Designing a nanobody against a polymerase nucleotidyl transferase domain

How can one binder cover an oily helical surface and also satisfy the charged groups beside it? That is the problem posed by this site on a polymerase nucleotidyl transferase domain-containing protein from Pseudomonadota. Nonpolar side chains gain from being shielded from water, whereas carboxylates and exposed backbone need new partners when their water is displaced.

Target sequence: MKRLPIDQETLKNLCQKYRIRRLALFGSVLKGTENLDSDIDLIVEFYQDTQPTLFDLVMMEEAFSKLMKRPVDLRTPAELSRYFRKQVLEEAEVQYESA

Starting nanobody sequence: QVQLVESGGGSVQAGGSLRLSCAASGNTSGILFIGWFRQAPGKEREGVAALEYDDLQTYYADSVKGRFTVSLDNAKNTVYLQMNSLKPEDTALYYCAAKAYRPSGGGDQRRPGLYWGQGTQVTVSA

The predicted pose of the binder on its target:
Amino acid sequence: MKRLPIDQETLKNLCQKYRIRRLALFGSVLKGTENLDSDIDLIVEFYQDTQPTLFDLVMMEEAFSKLMKRPVDLRTPAELSRYFRKQVLEEAEVQYESA
Amino acid sequence: QVQLVESGGGSVQAGGSLRLSCAASGNTSGILFIGWFRQAPGKEREGVAALEYDDLQTYYADSVKGRFTVSLDNAKNTVYLQMNSLKPEDTALYYCAAKAYRPSGGGDQRRPGLYWGQGTQVTVSA
Repeated sequence: MKRLPIDQETLKNLCQKYRIRRLALFGSVLKGTENLDSDIDLIVEFYQDTQPTLFDLVMMEEAFSKLMKRPVDLRTPAELSRYFRKQVLEEAEVQYESA
Repeated sequence: QVQLVESGGGSVQAGGSLRLSCAASGNTSGILFIGWFRQAPGKEREGVAALEYDDLQTYYADSVKGRFTVSLDNAKNTVYLQMNSLKPEDTALYYCAAKAYRPSGGGDQRRPGLYWGQGTQVTVSA
């Protein structure tokens, strides 16, 4: 099932390049307020031994945005409000997860 | 929306100094950070220096640590990159980028967006 405007092989290669373990769609799905030009909100989880810098996250966000031809907002689980984090993670729709 | 305009690029000899400016305009009250990135010919864009607006925490790439300083002039909504002891390998197109909340566009969504300037060229000759 495809929810992102990007082919699955390209998505897989990009996630492998950045050592992303899990990528999930949230935000618009939870609110039911998305339109065709809305930002794409993604939760990104990395392998435990991977510690991206602020710069790495900016460049990843730009790369995804270019490939999806839409603004992308990447957030780690830690960047979510602790009051909503568990619910957001449980309700997010997985788009990529490493085997 | 945040608009970013870089200036201050130019040509200098190795060992020289330049100061880049990134003037932010538009909806600047929601800026989370402003950072400098650079792209040399044939290379990927890389981070150089960044400043978080909340606590003024700064970040530097290892290759520029001790030579470059990022600072904020809050009154002018301008972030500066002071570049000292320049080397030929610092030659690149320098971009300013900001992470900032967008204005609420018809309701309650307040999400950070990433905004880029057009870039300013820095050339360091041996």

All structures and binding outcomes here are computed predictions, untested by experiment. Residues are numbered sequentially along each chain, without an antibody numbering scheme.

At the start, the binder's Phe33, Phe37, Ala50, Tyr59, Leu114 and Trp116 cover a helical patch formed by target Leu54, Phe55, Val58 and Met59. In the binder's CDR3 loop, Lys99 forms salt bridges with target Glu61 and Asp73, Arg102 with target Asp39, and Arg111 with target Asp41. Each design is made from the best one so far, called the baseline, and compared with it.

1. What does F33L/L114I, in CDR1 and CDR3, do to the starting nanobody? Result: Predicted affinity falls. Binder Leu33 still rests against target Leu54 and Val58, but Ile114 only grazes target Val58, against which the leucine fitted, and the binder shifts position. Preserving nonpolar character without preserving shape seems insufficient, though either mutation could be responsible. The start remains the baseline.

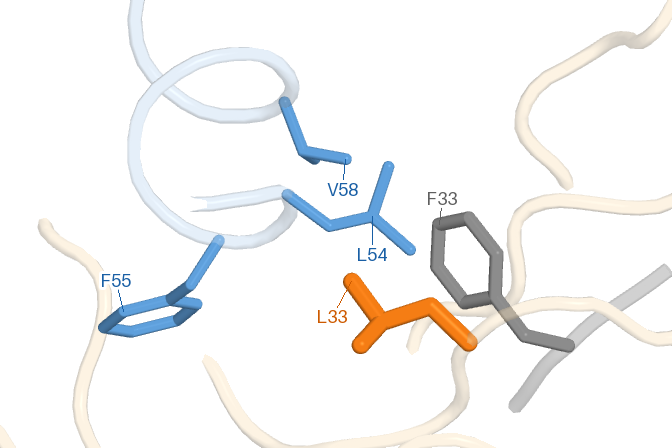
F33L beside target Leu54, Phe55 and Val58, with the old side chain gray, the new one orange and target residues blue. Each close-up shows one of several predicted models, with close polar atoms joined by dashes; the discussion ignores those that don't recur across predictions.

2. How does S104G/P112S, within CDR3, compare? Result: Predicted affinity rises. Binder position 104 has no lasting target contact before or after. Pro112 only brushed target Asp73 and Arg75, whereas Ser112 hydrogen-bonds to Asp73, on a target strand, through both backbone and side chain. Serine supplies an amide hydrogen and a hydroxyl that proline lacks, a plausible source of the gain. Binder Arg110 also gains a backbone hydrogen bond to target Arg75, and binder Asp108 settles against target Phe84. Both mutations enter the baseline.

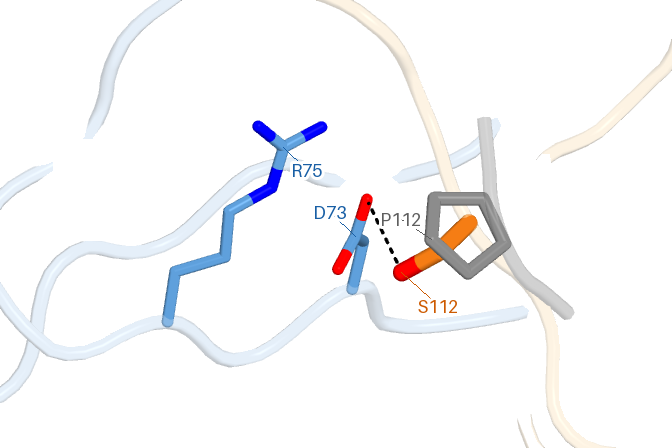
P112S with target Asp73 and Arg75.

3. What follows from A50G/G107H, in CDR2 and CDR3? Result: Predicted affinity falls, so neither mutation is kept. Removing the methyl group of binder Ala50 leaves little contact there with target Phe55, and His107 loses the glycine's faint touch on target Phe84. Binder Lys99 also loses its salt bridge to target Asp73. New contacts from binder Phe33 and Glu52 to the helical patch apparently do not compensate.

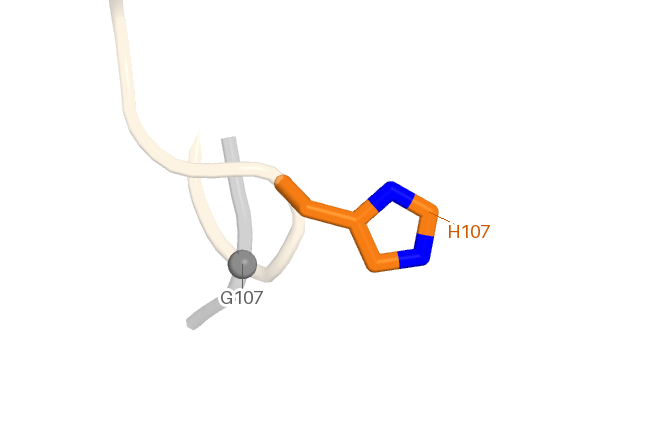
G107H, with no target residue near enough to draw.

4. What is the effect of Q109D/R110Q, at adjacent CDR3 positions? Result: The pair raises predicted affinity. Binder position 109 stays marginal to the interface. Gln110 retains the backbone hydrogen bond to target Arg75, now lies against target Leu80, Ser81 and Val88, and hydrogen-bonds to the backbone of that serine. A shorter, neutral side chain may suit this partly nonpolar surface, although the contribution of Asp109 cannot be separated. Binder Arg111 loses its salt bridge to target Asp41, yet this design becomes the baseline.

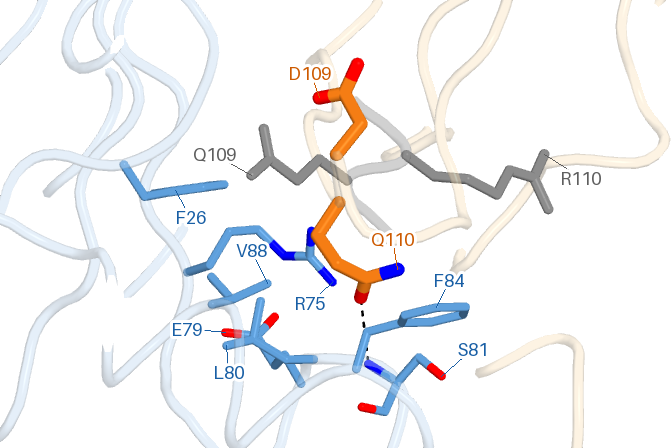
Q109D/R110Q among target residues including Arg75, Leu80, Ser81 and Val88.

5. How does R102E/G107N fare in CDR3? Result: Predicted affinity falls. Binder Arg102 paired with target Asp39 and Asp41, while Glu102 holds no stable contact, as expected for an acid facing acids. Asn107, like the glycine, only skims target Phe84. Binder Arg111 regains its bridge to target Asp41, but binder Lys99, Asp108 and Gln110 lose contacts. Design 4 stays the baseline.

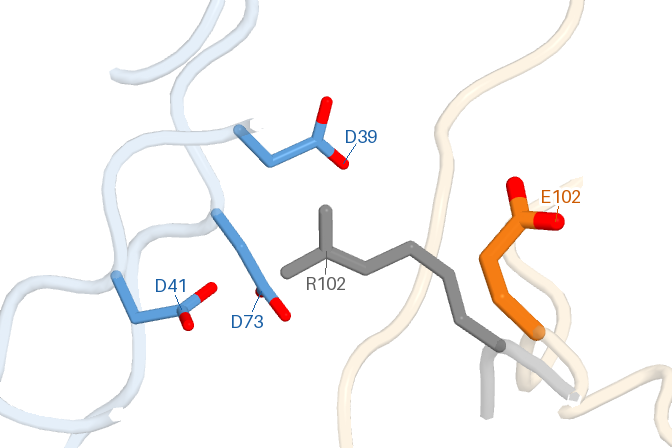
R102E with target Asp39, Asp41 and Asp73.

6. Suppose CDR3 carries Y101L/S112D: what happens? Result: Predicted affinity falls sharply, and the pair is dropped. Binder Asp112 keeps the backbone hydrogen bond to target Asp73 but replaces the serine's bonding hydroxyl with a negative charge next to that acid, which probably repels it. Leu101 also gives up the tyrosine's light contacts with target Arg75 and Ser81, so the cost may be shared.

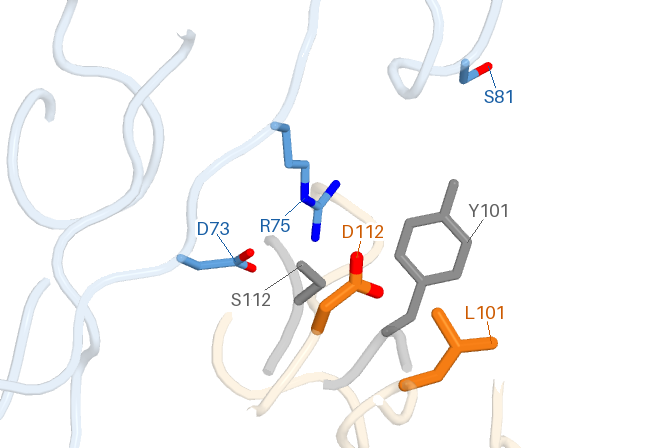
Y101L/S112D beside target Asp73, Arg75 and Ser81.

7. Where does the CDR3 pair Y101F/L114K leave the binder? Result: Far below the baseline in predicted affinity. Binder Leu114 lay against target Val58, Glu61 and Glu62. Lys114 keeps the valine contact and forms salt bridges with both glutamates, which looks favorable but may not repay the cost of stripping water from the charges. Phe101 loses a faint contact with target Ser81, and binder Tyr59 leaves target Leu54. The contacts alone do not explain so large a fall.

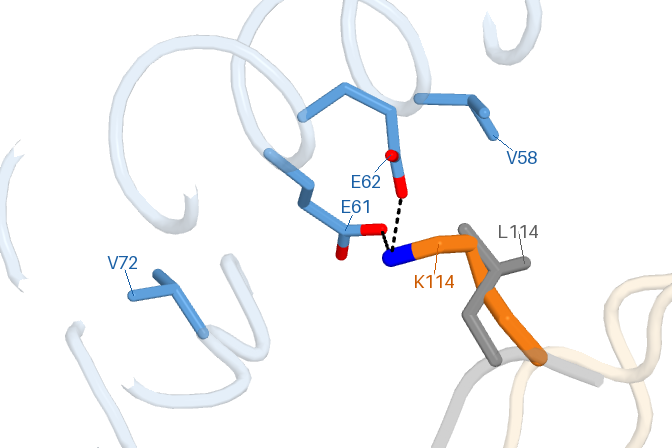
L114K with target Val58, Glu61, Glu62 and Val72.

8. What comes of Y101W/S112R in the same loop? Result: Predicted affinity holds about steady, and the baseline stands. Binder Trp101 only brushes target Arg75. Arg112 keeps the backbone bond to target Asp73, forms salt bridges with target Asp73 and Glu79, and bonds to the backbone of target Leu74. However, it sits near the positive target Arg75, and binder Lys99 loses its own links to target Asp73 and Leu74. The arginine seems largely to take over partners already in use.

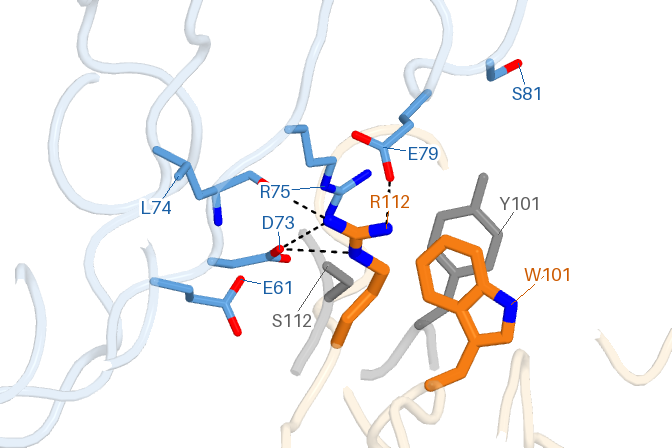
Y101W/S112R near target Asp73, Leu74, Arg75 and Glu79.

9. And if the CDR3 mutations are Q110F/S112R? Result: There is little change in predicted affinity, and neither is adopted. Binder Arg112 makes the same contacts as in design 8. Phe110 preserves the backbone bond to target Arg75 but loses the glutamine's hold on target Leu80, Ser81 and Val88. Gains at one position may offset losses at the other.

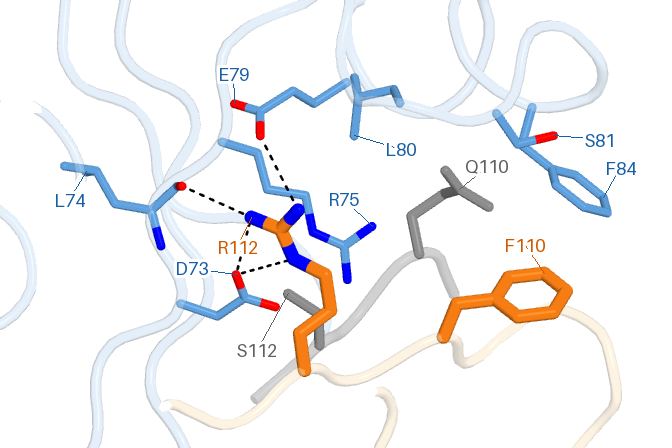
Q110F/S112R with target Asp73, Arg75, Glu79, Leu80 and Ser81.

10. How does the interface respond to F33I/L114S, in CDR1 and CDR3? Result: Predicted affinity falls steeply. Binder Ile33 trades target Val58 for Phe55, and the small, polar Ser114 retains only a trace of contact with target Glu61. The binder shifts, with new framework salt bridges to target Glu62 and Lys66. Both mutated positions have let go of target Val58, suggesting that its nonpolar cover matters. The baseline is unchanged.

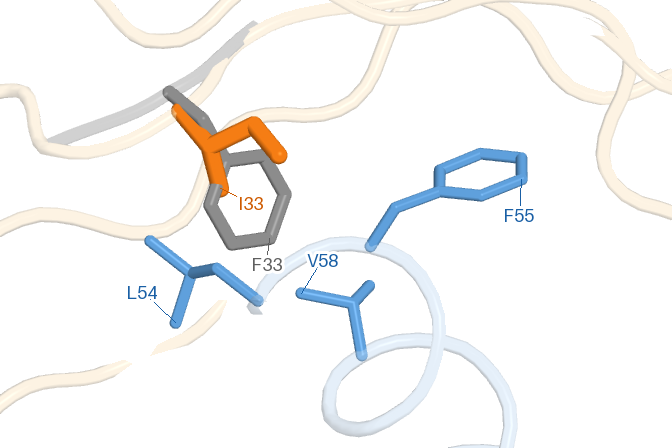
F33I near target Leu54, Phe55 and Val58, with the old binder overlaid on the new pose.

11. What does the charge-preserving CDR3 pair K99R/D108E do? Result: It brings a large fall in predicted affinity and is discarded. Binder Lys99 linked target Glu61, Asp73 and the Leu74 backbone, while Arg99 keeps only the glutamate. Glu108 still meets target Phe84, but binder Gln110 loses part of its hold on target Leu80 and Ser81. Lysine's compact ammonium group may fit among these partners better than a broad guanidinium.

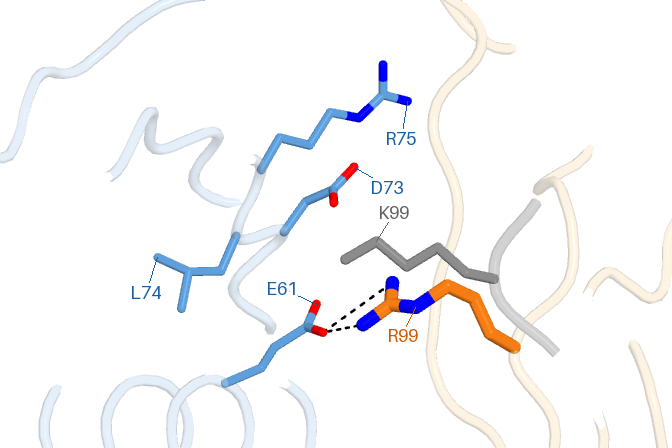
K99R with target Glu61, Asp73, Leu74 and Arg75.

12. How does Y101I/D108N, also in CDR3, compare with the baseline? Result: Predicted affinity falls. Binder Ile101 loses the tyrosine's glancing contacts, while Asn108 stays against target Phe84. The clearer loss is at binder Gln110, which parts from target Leu80 and Ser81. The mutations may therefore act indirectly, through loop shape. Neither carries forward.

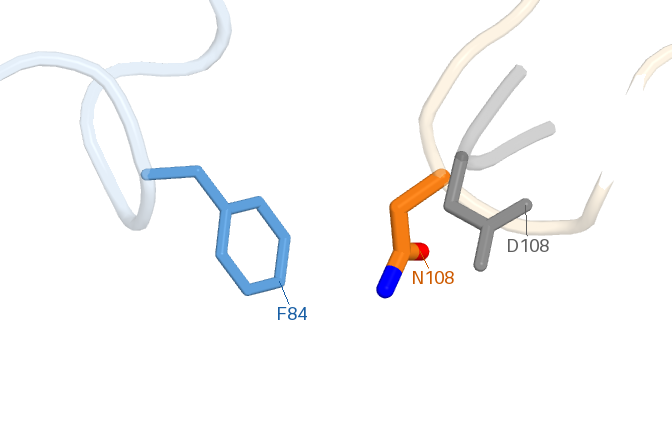
D108N beside target Phe84, with the old binder superposed on the new pose.

13. What happens with R111K/L114F in CDR3? Result: Predicted affinity falls a long way. In the baseline, binder Arg111 lies against target Asp41, and binder Leu114 against target Val58, Glu61 and Glu62. The mutant cannot be placed reliably on the target, so its contacts offer no explanation. Design 4 remains the baseline.

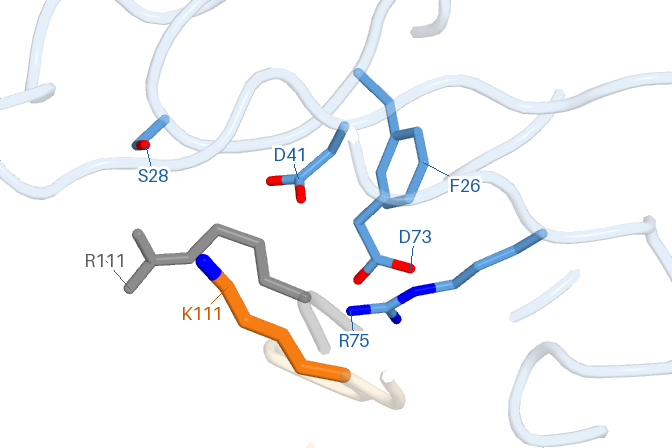
R111K with target Phe26, Ser28, Asp41, Asp73 and Arg75.

14. What is the outcome of Y59S/K99H, in CDR2 and CDR3? Result: A steep fall in predicted affinity rules the pair out. The ring of binder Tyr59 covered target Leu54 and Phe55, and serine scarcely reaches the latter. His99 hydrogen-bonds to target Glu61 but loses the lysine's salt bridges and its bond to target Leu74, consistent with a shorter, mostly uncharged side chain. Both losses may contribute.

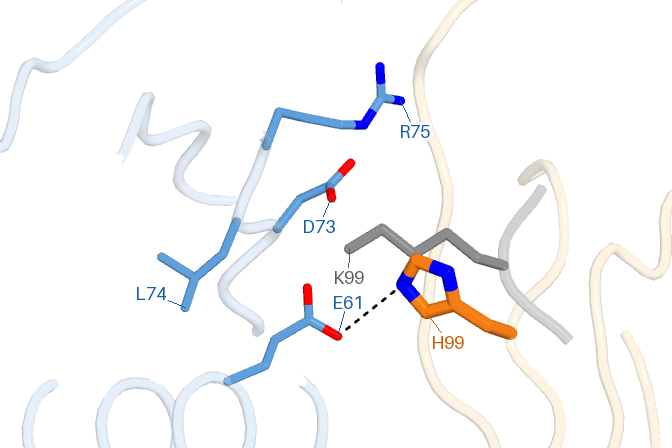
K99H beside target Glu61, Asp73, Leu74 and Arg75.

15. How does a CDR3 bearing Y101E/S112G perform? Result: Predicted affinity falls sharply. Binder Glu101 finds no steady partner, and Gly112 loses the serine's hydrogen bonds to target Asp73. The binder moves, giving up the Asp108 contact with target Phe84 and the Gln110 backbone bond to target Arg75. Glycine has an amide hydrogen, but its flexibility and missing hydroxyl may leave this stretch unanchored. The baseline stands.

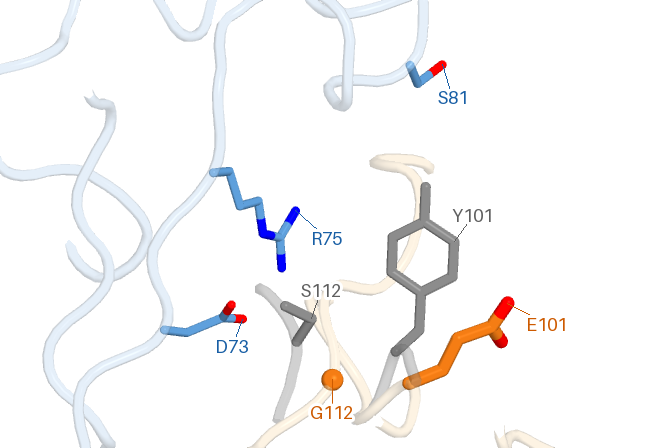
Y101E/S112G with target Asp73, Arg75 and Ser81.

16. What do the nonpolar CDR3 mutations G107F/D108I produce? Result: They lower predicted affinity and are set aside. Binder Phe107 makes no lasting contact, and Ile108 abandons target Phe84 for a slight touch on target Lys31. Binder Arg102 and Gln110 also lose contacts. Added nonpolar bulk presumably offers little when it does not settle against the target.

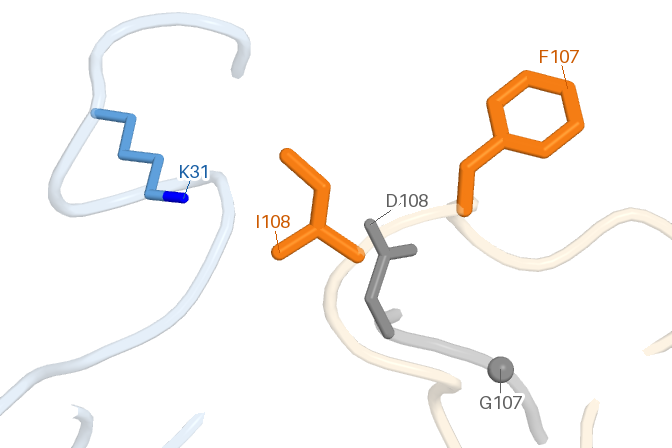
G107F/D108I near target Lys31, with the old binder overlaid on the new pose.

17. What about Y59F/G107S, in CDR2 and CDR3? Result: Predicted affinity is essentially level, so the baseline is retained. Binder Phe59 covers target Leu54 and Phe55 as tyrosine did, and Ser107 grazes target Phe84 as glycine did. The tyrosine hydroxyl appears dispensable here.

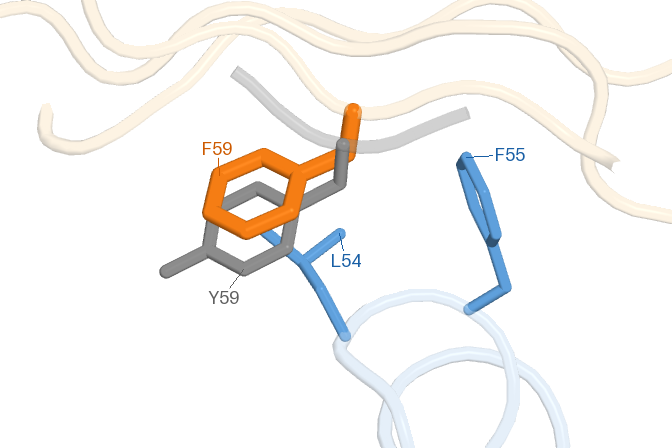
Y59F with target Leu54 and Phe55.

18. How does Y59I/Y101E, in those same loops, turn out? Result: Predicted affinity falls, and neither mutation is kept. Binder Ile59 still meets target Leu54 and Phe55, while Glu101 loses the tyrosine's light contacts with target Arg75 and Ser81. Binder Arg111 even regains its bridge to target Asp41. Losing either aromatic ring could matter, but the contacts give no clear cause.

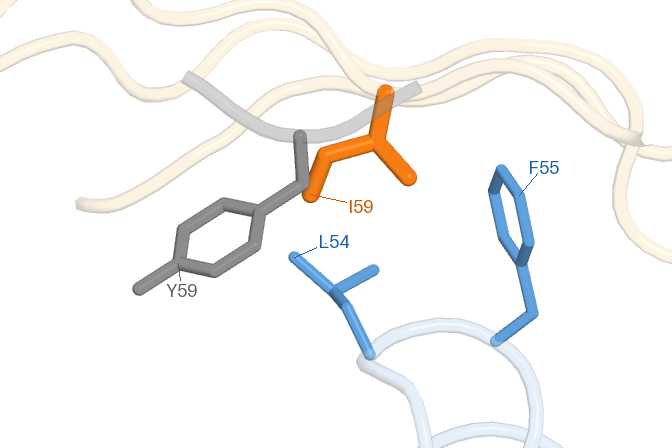
Y59I beside target Leu54 and Phe55.

19. What follows when R111A/G113R moves an arginine along CDR3? Result: Predicted affinity rises, making this the baseline. Binder Arg111 lay against target Asp41 without a salt bridge, and Ala111 makes only light contacts there. Where Gly113 had no steady partner, Arg113 forms a salt bridge with target Asp39. The charge seems better placed, even though binder Lys99 now sits near the positive target Arg75. Neither mutation is tested alone.

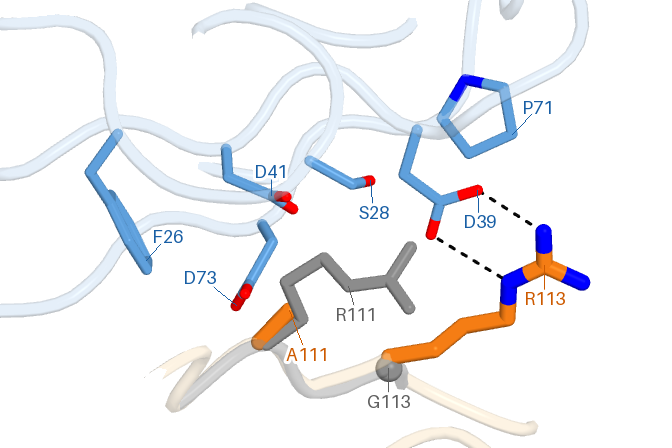
R111A/G113R among target residues including Phe26, Asp39, Asp41 and Asp73.

Design 19 is the best overall. It carries S104G/Q109D/R110Q/R111A/P112S/G113R, its interface is confidently modelled, and its predicted affinity is far above that of the start.

Final sequence: QVQLVESGGGSVQAGGSLRLSCAASGNTSGILFIGWFRQAPGKEREGVAALEYDDLQTYYADSVKGRFTVSLDNAKNTVYLQMNSLKPEDTALYYCAAKAYRPGGGGDDQASRLYWGQGTQVTVSA

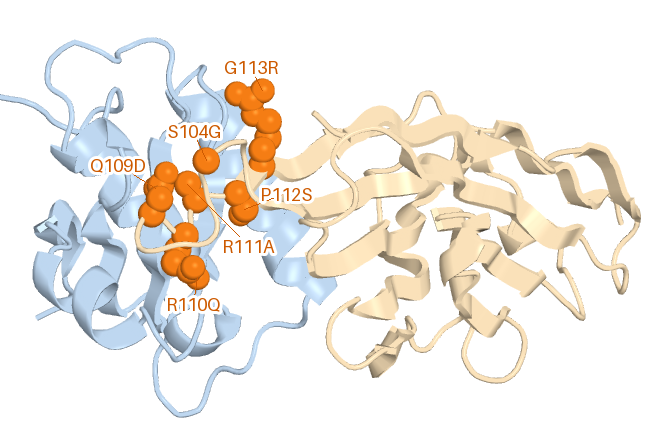
The final complex, with the target pale blue, the binder pale orange and side chains that differ from the start as orange spheres.

What, then, does this target want? Over its helical patch, the predictions favor close nonpolar cover from binder Phe33, Phe37, Ala50 and Trp116, with tyrosine or phenylalanine at position 59. They also favor keeping binder Leu114 alongside, since every design replacing it loses predicted affinity, even one that adds salt bridges.

On the polar side, the predictions favor precisely placed partners: binder Lys99 between target Glu61 and Asp73, and binder Arg102 and Arg113 toward the acidic patch of target Asp39 and Asp41. Binder position 112 does well with backbone and side chain both bonding to target Asp73, as serine provides, and arginine is tolerated. Glutamine at binder position 110 suits the target loop around Leu80 and Ser81, while binder Asp108 rests against target Phe84.

The predictions disfavor acids at binder positions 102 and 112, glycine or proline at 112, substitutes for Lys99, and smaller side chains over the helical patch. Because every mutation comes with a partner, these preferences are inferences from the outcomes and contacts together.